# A minibinder for a DUF3558 domain-containing protein

A phenylalanine on a short stretch of helix marks this site on the DUF3558 domain-containing protein from Tessaracoccus antarcticus. Beside it runs a loop that mixes acidic and hydrophobic residues. Every structure and every effect on binding described here is a computed prediction, with nothing measured.

The target sequence is: MLAAFTLASCTMTGNGVLPSPSPPETPISSPVDPPSPSAGEPTDDVFVPEDFDWGEFPPKSFENLKDLADPVFPETVLTYTLESSSPSSSLSIGSYVDPAAVATMQASVYSSPFIYKTIVEGLVGPEYHGRPVCGRPESSPEQVTCVMIGQLGVLSVVTPAPLPIEDVATFTEAIYDLL

The starting minibinder, 67 residues long, is: NKKMKRYEKDLEGFLLARMIKSPANPESLESIINSPEFKRHFGKLYEKYPDEVRKALEKHFKEIFNQ

This is the structural model for those sequences.
């Protein structure tokens, strides 16, 4: 049990031997302080609603918009129950089913308002149904899509089965107010 | 580190909007940066922080367009 210790002590056989304790350990990188955000990091808001190109479908009011950042999908919306959800930093999805097993709603929340115009322009026959803008996607004209803008995101609700647009719009307003 | 900054989310949303509009014929990143829509919304940001904005764009472009 003294061999390593004796080896260090037996260095008397040579002059100028380093006291060779353990080799210098490379320090384990600790988490460094975050970089200084004021020096090289953008802090300006880029979404200015007054400067945004809304096309034909601005929100009916800019007051009381939900922020839609980091959405938490409610377990129940009207007669629908949350079946599954996939949270994400860029696109969060909640899938809802009516317990009578007749209908499905898929709610998508995008984490930026910049997607709004593109989603609306992708609809055939877009029109207001209350606060939402609703239509049928060009790529899937059997579906109904309703869209509502938030301060920091966009809610899009799609039903894969043919449901009345007003039912989808009603669900969209209900989930929007709960987000 | 897990939560994107506001400008990064908006750049990602802008790129995603372009992909949804033309999924079969994706634009190049340089075409997107030179577009009038990019300049209108991100032009000032890009002039002030060109390296930060380009870094975020390249990251998101690679993630969205598999490049």
């Amino acid at each position: 049990m003294l061999a390593a210790f004796t080896l260090a002590s037996c260095t008397m056989t040579g002059n100028g031997v380093l006291p060779s304790p353990s080799p210098p350990e490379t320090p384990i990188s600790s988490p460094v302080d975050p970089p200084s955000p004021s020096a090289g990091e953008p802090t300006d808001d880029v979404f200015v609603p007054e400067d945004f190109d809304w096309g034909e479908f601005p929100p009916k009011s800019f007051e009381n918009l939900k922020d839609l950042a980091d959405p938490v999908f409610p377990e129940t919306v009207l007669t629908y129950t949350l079946e599954s959800s996939s949270p994400s930093s860029s696109l969060s999805i909640g899938s809802y089913v009516d317990p009578a097993a007749v209908a499905t709603m898929q709610a998508s929340v995008y984490s930026s308002p910049f997607i709004y115009k593109t989603i609306v322009e992708g609809l055939v026959g877009p029109e207001y149904h209350g606060r939402p803008v609703c239509g049928r996607p060009e790529s899937s004209p059997e579906q109904v899509t309703c869209v509502m803008i938030g301060q920091l995101g966009v809610l899009s609700v799609v039903t894969p089965a043919p449901l009345p647009i007003e039912d989808v719009a009603t669900f969209t307003e209900a989930i929007y107010d709960l987000l | 580190n897990k939560k994107m900054k506001r400008y990064e989310k908006d750049l990602e949303g802008f790129l995603l909007a372009r992909m949804i509009k033309s999924p079969a014929n994706p634009e190049s990143l340089e075409s997107i940066i030179n577009s009038p829509e990019f300049k209108r919304h991100f032009g000032k940001l890009y002039e002030k922080y060109p390296d930060e904005v380009r870094k975020a764009l390249e990251k998101h472009f690679k993630e969205i367009f598999n490049q």

That phenylalanine is target Phe114. Binder helix 1 meets it with Asp10 and Phe14 and continues past target Ile115 and Thr118, while helix 3 meets it with His41 and Phe42. Binder Tyr7, Leu45, Tyr49 and Glu52 gather around Pro42 in the target's acidic loop. Each candidate is made from, and compared with, the incumbent, the best design so far.

## Helix 1 and the acidic loop

Met4Leu + Tyr7Phe + Asp10Trp ranks lower than the starting design. In the incumbent, Met4 rests on target Ser89 and Tyr7 on target Pro42, while Asp10 hydrogen-bonds to target Ser112 and lies against Val46 and Phe114. Tryptophan cannot accept a hydrogen bond as a carboxylate does, which may be the cost, but the candidate has no reliable pose to inspect.

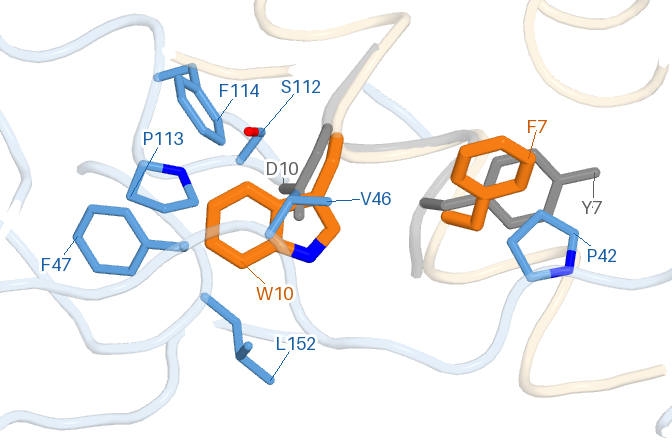
Asp10Trp and Tyr7Phe are overlaid on the incumbent's pose near target Pro42, Val46, Ser112 and Phe114, with old side chains gray, new ones orange and target residues blue. These views use one predicted model apiece and draw its polar contacts as dashes; the discussion ignores those that don't recur across predictions.

Asp10Asn + Tyr49Leu is a far poorer predicted binder. Asparagine keeps the shape of Asp10 but offers target Ser112 a neutral partner, and leucine removes the ring that covers target Gly40, Glu41 and Pro42. The docking becomes uncertain, and either loss could be responsible.

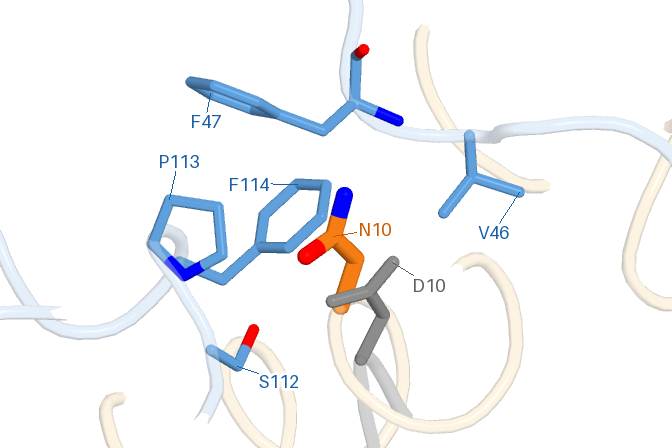
Asp10Asn is superposed on the incumbent's pose beside target Val46, Ser112 and Phe114.

## Helix 3 and the aromatic patch

With Arg6Lys + His41Ile + Phe42Met, predicted affinity decreases sharply. Binder Arg6 hydrogen-bonds to the backbone of target Ser111 and leans on Leu152, and lysine keeps its charge without its flat guanidinium group. The other mutations take rings away from target Phe114. No dependable complex emerges to separate these effects.

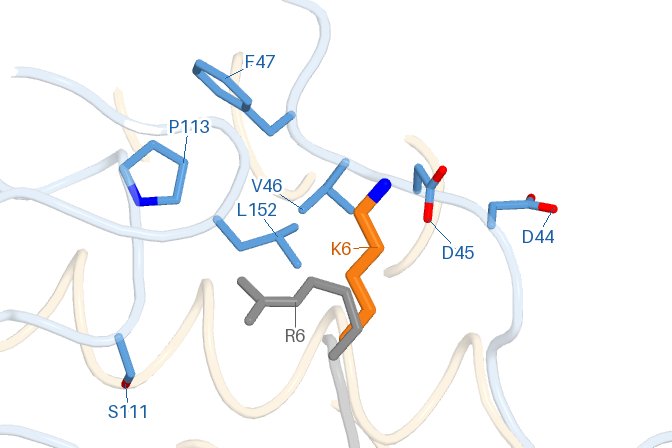
Arg6Lys is laid onto the incumbent's pose near target Asp45, Ser111 and Leu152.

Glu12Leu + His41Ile scores far below the incumbent. Binder Glu12 only grazes target Ser90, whereas His41 sits against target Phe52 and Phe114, so suspicion falls on the isoleucine. A branched aliphatic group may fit those rings less well than a flat imidazole, though its placement is unresolved.

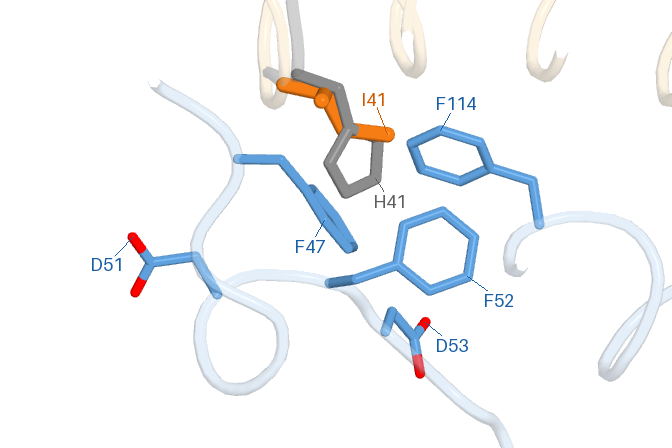
His41Ile is shown with target Asp51, Phe52 and Phe114.

His41Tyr + Lys48Pro underperforms badly in silico. Tyrosine keeps a ring available for target Phe52 and Phe114, and binder Lys48 has only a marginal contact with target Asp44. Proline, however, lacks the amide hydrogen that a helix uses and could distort helix 3. With no trustworthy pose, this says little about tyrosine alone.

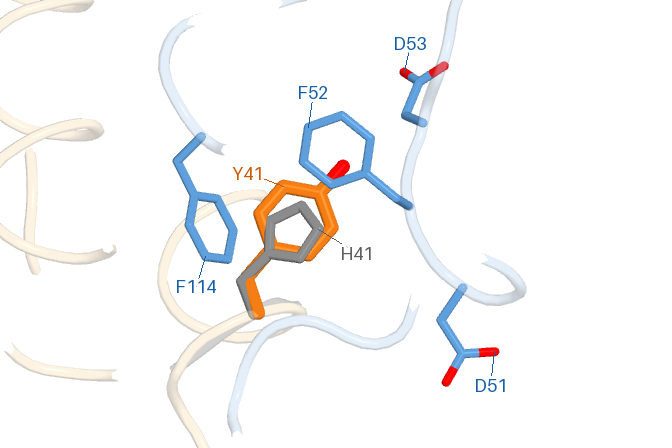
His41Tyr is overlaid on the incumbent's pose next to target Asp51, Phe52 and Phe114.

## The binder's N-terminal end

Met4Leu + Asp10Thr ranks much lower. The loop residue touching target Ser89 stays hydrophobic, but the carboxylate bonded to target Ser112 becomes a shorter, neutral side chain that is less comfortable in a helix. The binder is not placed with confidence, plausibly because it depends on that polar anchor.

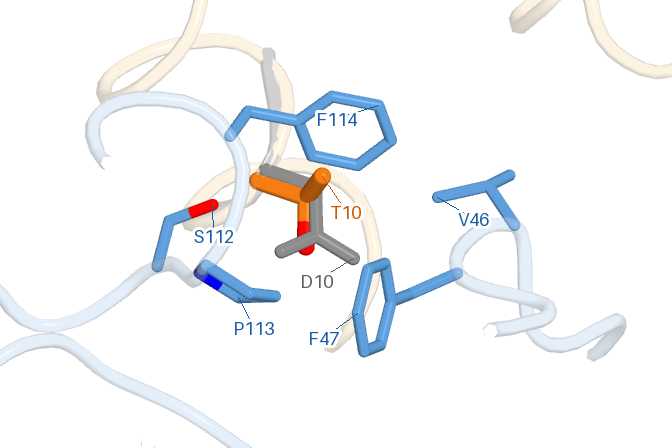
Asp10Thr is superposed on the incumbent's pose among target Val46, Ser112 and Phe114.

Met4Thr + Arg6Tyr brings a large decrease in predicted affinity. Threonine has less reach toward target Ser89. Tyrosine might still cover target Leu152, but it is unlikely to reproduce arginine's hydrogen bond to the Ser111 backbone. Both points are inferred from the incumbent, since the new arrangement is uncertain.

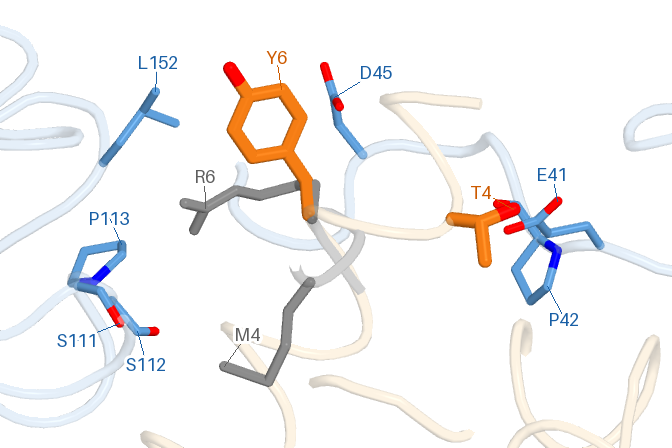
Arg6Tyr and Met4Thr are laid onto the incumbent's pose with target Glu41, Ser111 and Leu152.

## Along the target helix

Phe14Tyr + Ala17Asn + Phe42Tyr is a much poorer predicted binder. Binder Phe14 and Phe42 both press on target Phe114, and Ala17 fits against target Ile115. Each mutation adds a polar group to a nonpolar contact. Burying such groups without partners is costly, which could explain why no convincing pose appears.

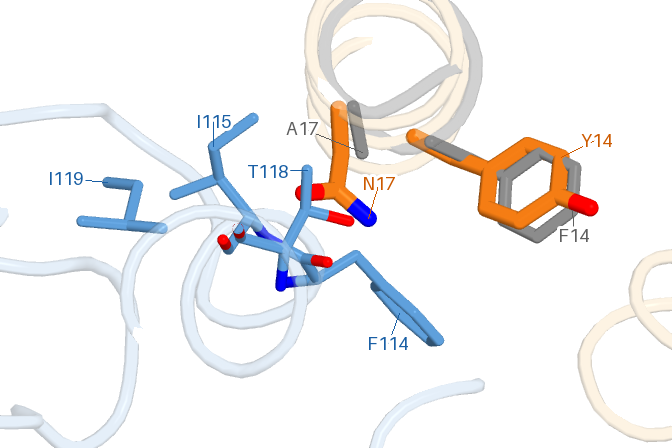
Ala17Asn and Phe14Tyr are overlaid on the incumbent's pose facing target Phe114, Ile115 and Thr118.

Tyr7His + Ala17Gln scores below the incumbent. Histidine offers target Pro42 a smaller, more polar ring, and glutamine puts a long side chain where a methyl group meets target Ile115. Crowding there would also fit the asparagine result, but the binding mode is too uncertain to check.

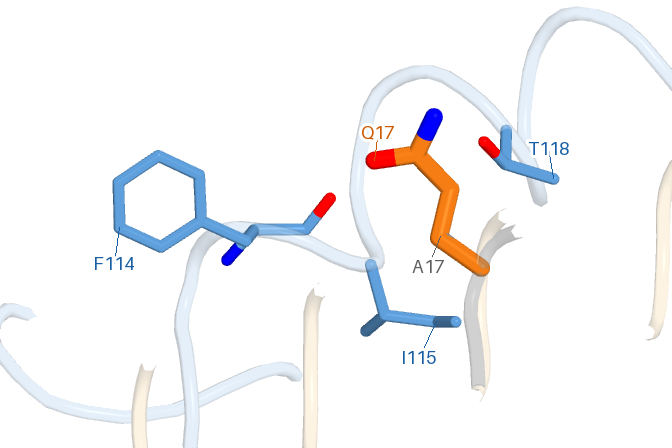
Ala17Gln is superposed on the incumbent's pose beside target Phe114, Ile115 and Thr118.

For Lys9Ala + Lys21Ile + Phe42Met, predicted affinity decreases steeply. Both binder lysines are peripheral, with Lys9 near target Asp70 and Ser111 and Lys21 near target Thr118 and Glu121. Phe42 lies directly on target Val46 and Phe114, so trading its rigid ring for a flexible chain is a reasonable suspect, although no firm pose confirms it.

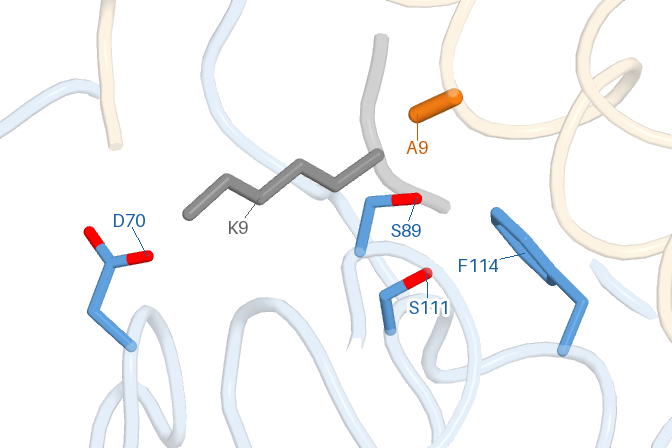
Lys9Ala is shown with target Asp70, Ser89 and Ser111.

Arg6Glu + Phe42Val + Lys48Tyr ranks far lower. Glutamate cannot donate arginine's hydrogen bond to target Ser111, and it brings negative charge to an acidic site. Valine offers much less surface to target Val46 and Phe114, and tyrosine removes a positive charge near target Asp44. Any of these might account for the ill-defined docking.

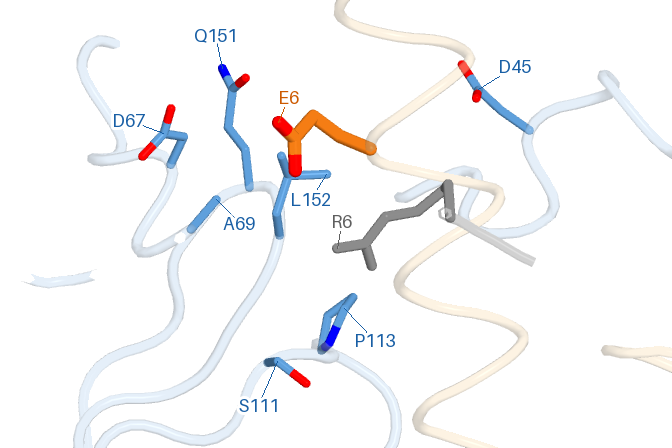
Arg6Glu is laid onto the incumbent's pose near target Asp45, Ser111 and Leu152.

Ile20Val + Arg40Glu underperforms the incumbent in silico. Valine trims the side chain that meets target Thr118, while glutamate reverses a charge just within reach of target Asp53. Lost packing and repulsion are both possible, but the candidate cannot be positioned reliably.

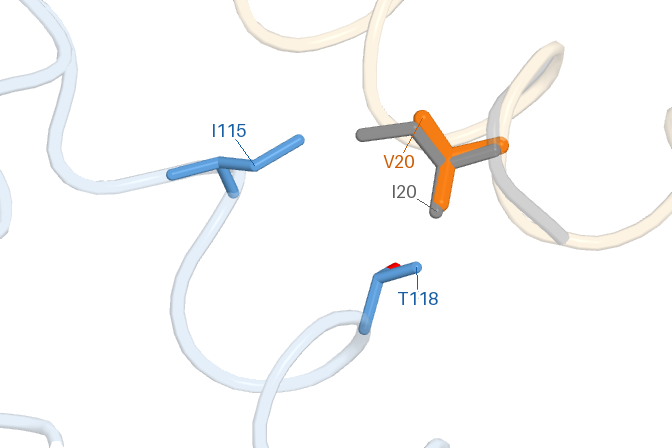
Ile20Val is overlaid on the incumbent's pose with target Ile115 and Thr118.

## From target Phe52 to Pro42

With Glu12Val + His41Trp, predicted affinity increases greatly, and this candidate becomes the incumbent. Binder Val12 only brushes target Ser90, as the glutamate does. Trp41 keeps the contacts with target Phe52 and Phe114 and extends to Asp51. The broader indole probably fills this patch better, although removing a negative charge near an acidic target may also contribute.

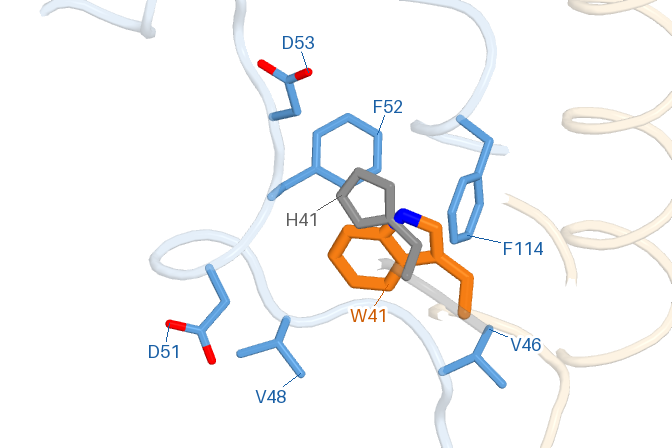
His41Trp is shown among target Val46, Asp51, Phe52 and Phe114.

Tyr7Trp + Lys21Arg + Arg40Lys scores far above that incumbent and replaces it. Binder Trp7 still lies on target Pro42 and now also hydrogen-bonds to its backbone, presumably through a well-placed indole NH. Arg21 remains marginal near target Thr118, and Lys40 preserves a hydrogen bond to the target Asp51 backbone that Arg40 makes in the preceding incumbent.

Elsewhere, binder Arg6 gains a hydrogen bond to the backbone of target Leu152, Trp41 picks up target Val46, and Ile20 loses a contact with target Ile115. Trp7 is the likeliest contributor, but it is not tested alone, and all three mutations carry forward.

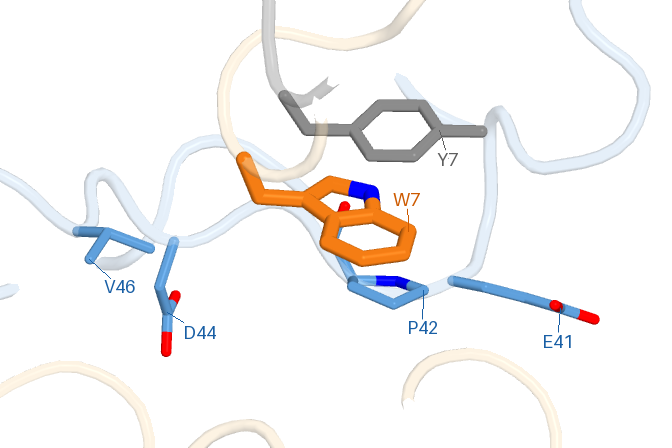
Tyr7Trp is shown with target Glu41, Pro42, Asp44 and Val46.

Tyr49Phe + Glu52Phe is a far poorer predicted binder than the new incumbent. Both binder residues lie on target Pro42, and Tyr49 also meets target Glu41. Binder Glu52 sits close to that like charge, so removing it might be expected to help, yet the pose becomes unreliable. The contacts do not explain this well, though this edge may prefer some polarity.

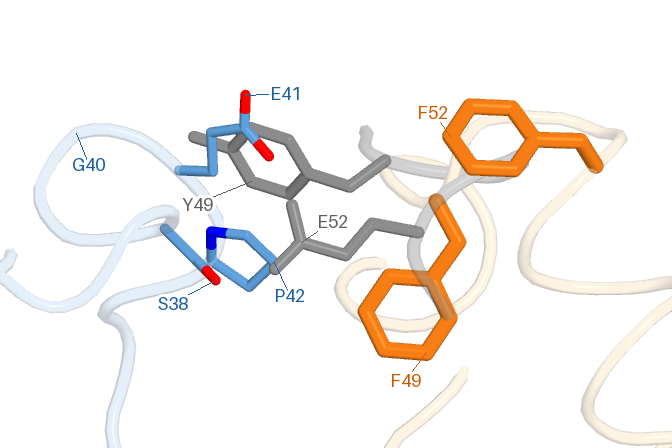
Tyr49Phe and Glu52Phe are superposed on the incumbent's pose near target Gly40, Glu41 and Pro42.

Ala17Tyr + Trp41Ile + Tyr49Leu ranks much lower. The incumbent's Trp41 spans target Val46, Phe47, Val48, Asp51, Phe52 and Phe114, a surface that isoleucine could hardly cover. Tyrosine may also crowd target Ile115, and leucine takes a ring away from target Pro42. Without a credible pose, the blame cannot be divided.

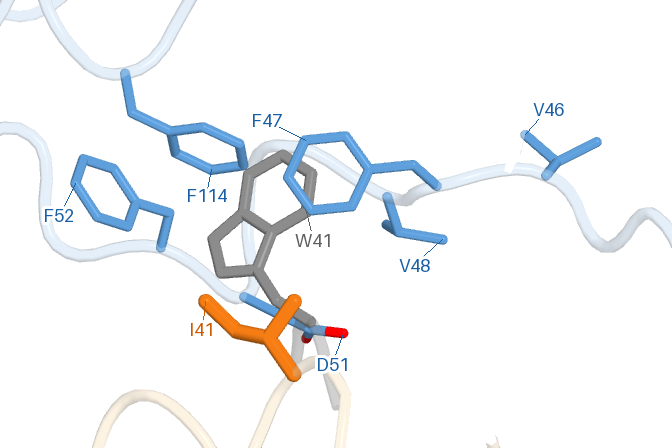
Trp41Ile is shown with target Val46, Phe47, Val48, Asp51, Phe52 and Phe114.

## Around target Ser111 and Ser112

Arg6Gln + Lys9Ala + Trp41Ile underperforms by a wide margin in silico. In the incumbent, Arg6 bonds to the backbone of target Ser111 and Leu152, and Lys9 now forms a salt bridge with target Asp70. The candidate gives up both positive charges along with the indole, and any of these losses could be why it finds no well-defined position.

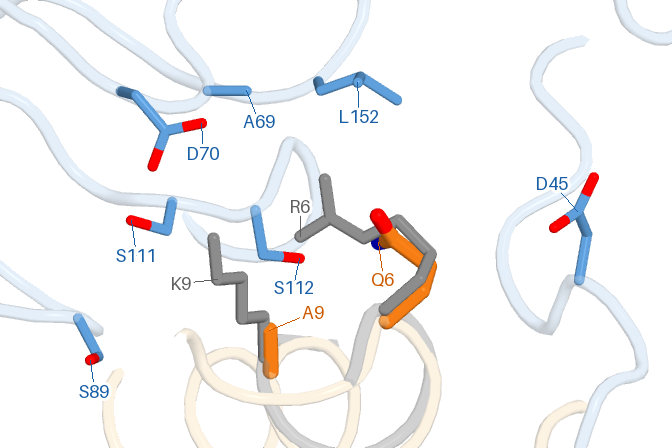
Arg6Gln and Lys9Ala are laid onto the incumbent's pose beside target Asp70, Ser111 and Leu152.

Asp10Leu + Val12Ser + Tyr49Arg scores far below the incumbent. Here the binder adopts a different pose. Leu10 contacts target Val46, Pro113, Phe114 and Leu152 but loses the hydrogen bond to Ser112. Ser12 makes no consistent contact, whereas Val12 rests on target Ser90, and Arg49 leaves target Glu41 and Pro42 to skim Thr43 and Asp44. The extra hydrophobic contact apparently does not repay these losses.

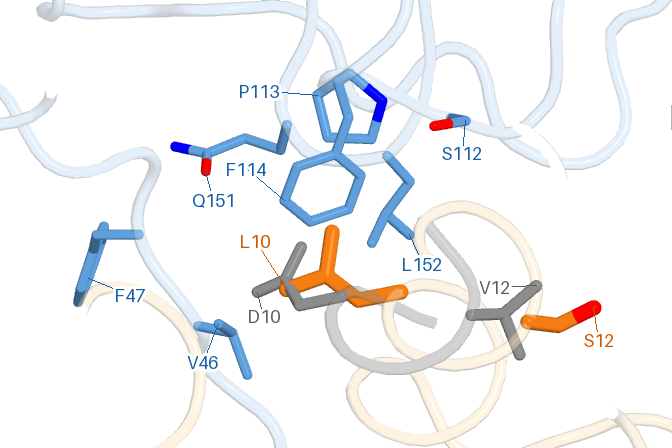
Asp10Leu and Val12Ser are shown with target Val46, Ser112, Pro113, Phe114 and Leu152.

## The whole interface

The best design carries Tyr7Trp + Glu12Val + Lys21Arg + Arg40Lys + His41Trp. It ranks far higher than the start, and its interface is predicted with confidence.

Its sequence is: NKKMKRWEKDLVGFLLARMIRSPANPESLESIINSPEFKKWFGKLYEKYPDEVRKALEKHFKEIFNQ

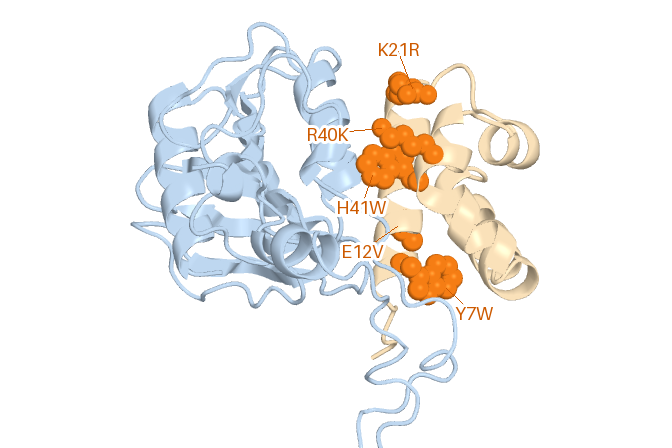
The final complex has the target in pale blue and the binder in pale orange, with side chains that differ from the start as orange spheres.

The predictions favor tryptophan at binder position 41, spread over the patch around target Val46, Phe52 and Phe114, and at position 7, where it both covers target Pro42 and bonds to its backbone. They favor keeping binder Phe14 and Phe42 against target Phe114, a small Ala17 against target Ile115, and Tyr49 over target Glu41 and Pro42.

Around that core, the preferred design uses specific polar partners. Binder Asp10 pairs with target Ser112, Arg6 and Lys40 reach the target backbone, and Lys9 and Lys48 bridge to target Asp70 and Asp44, respectively.

The predictions disfavor candidates that replace binder Arg6 or Asp10, exchange interface rings for aliphatic chains, enlarge Ala17, or add negative charge facing this acidic site. Because every candidate combines mutations, each preference for a single position remains an inference.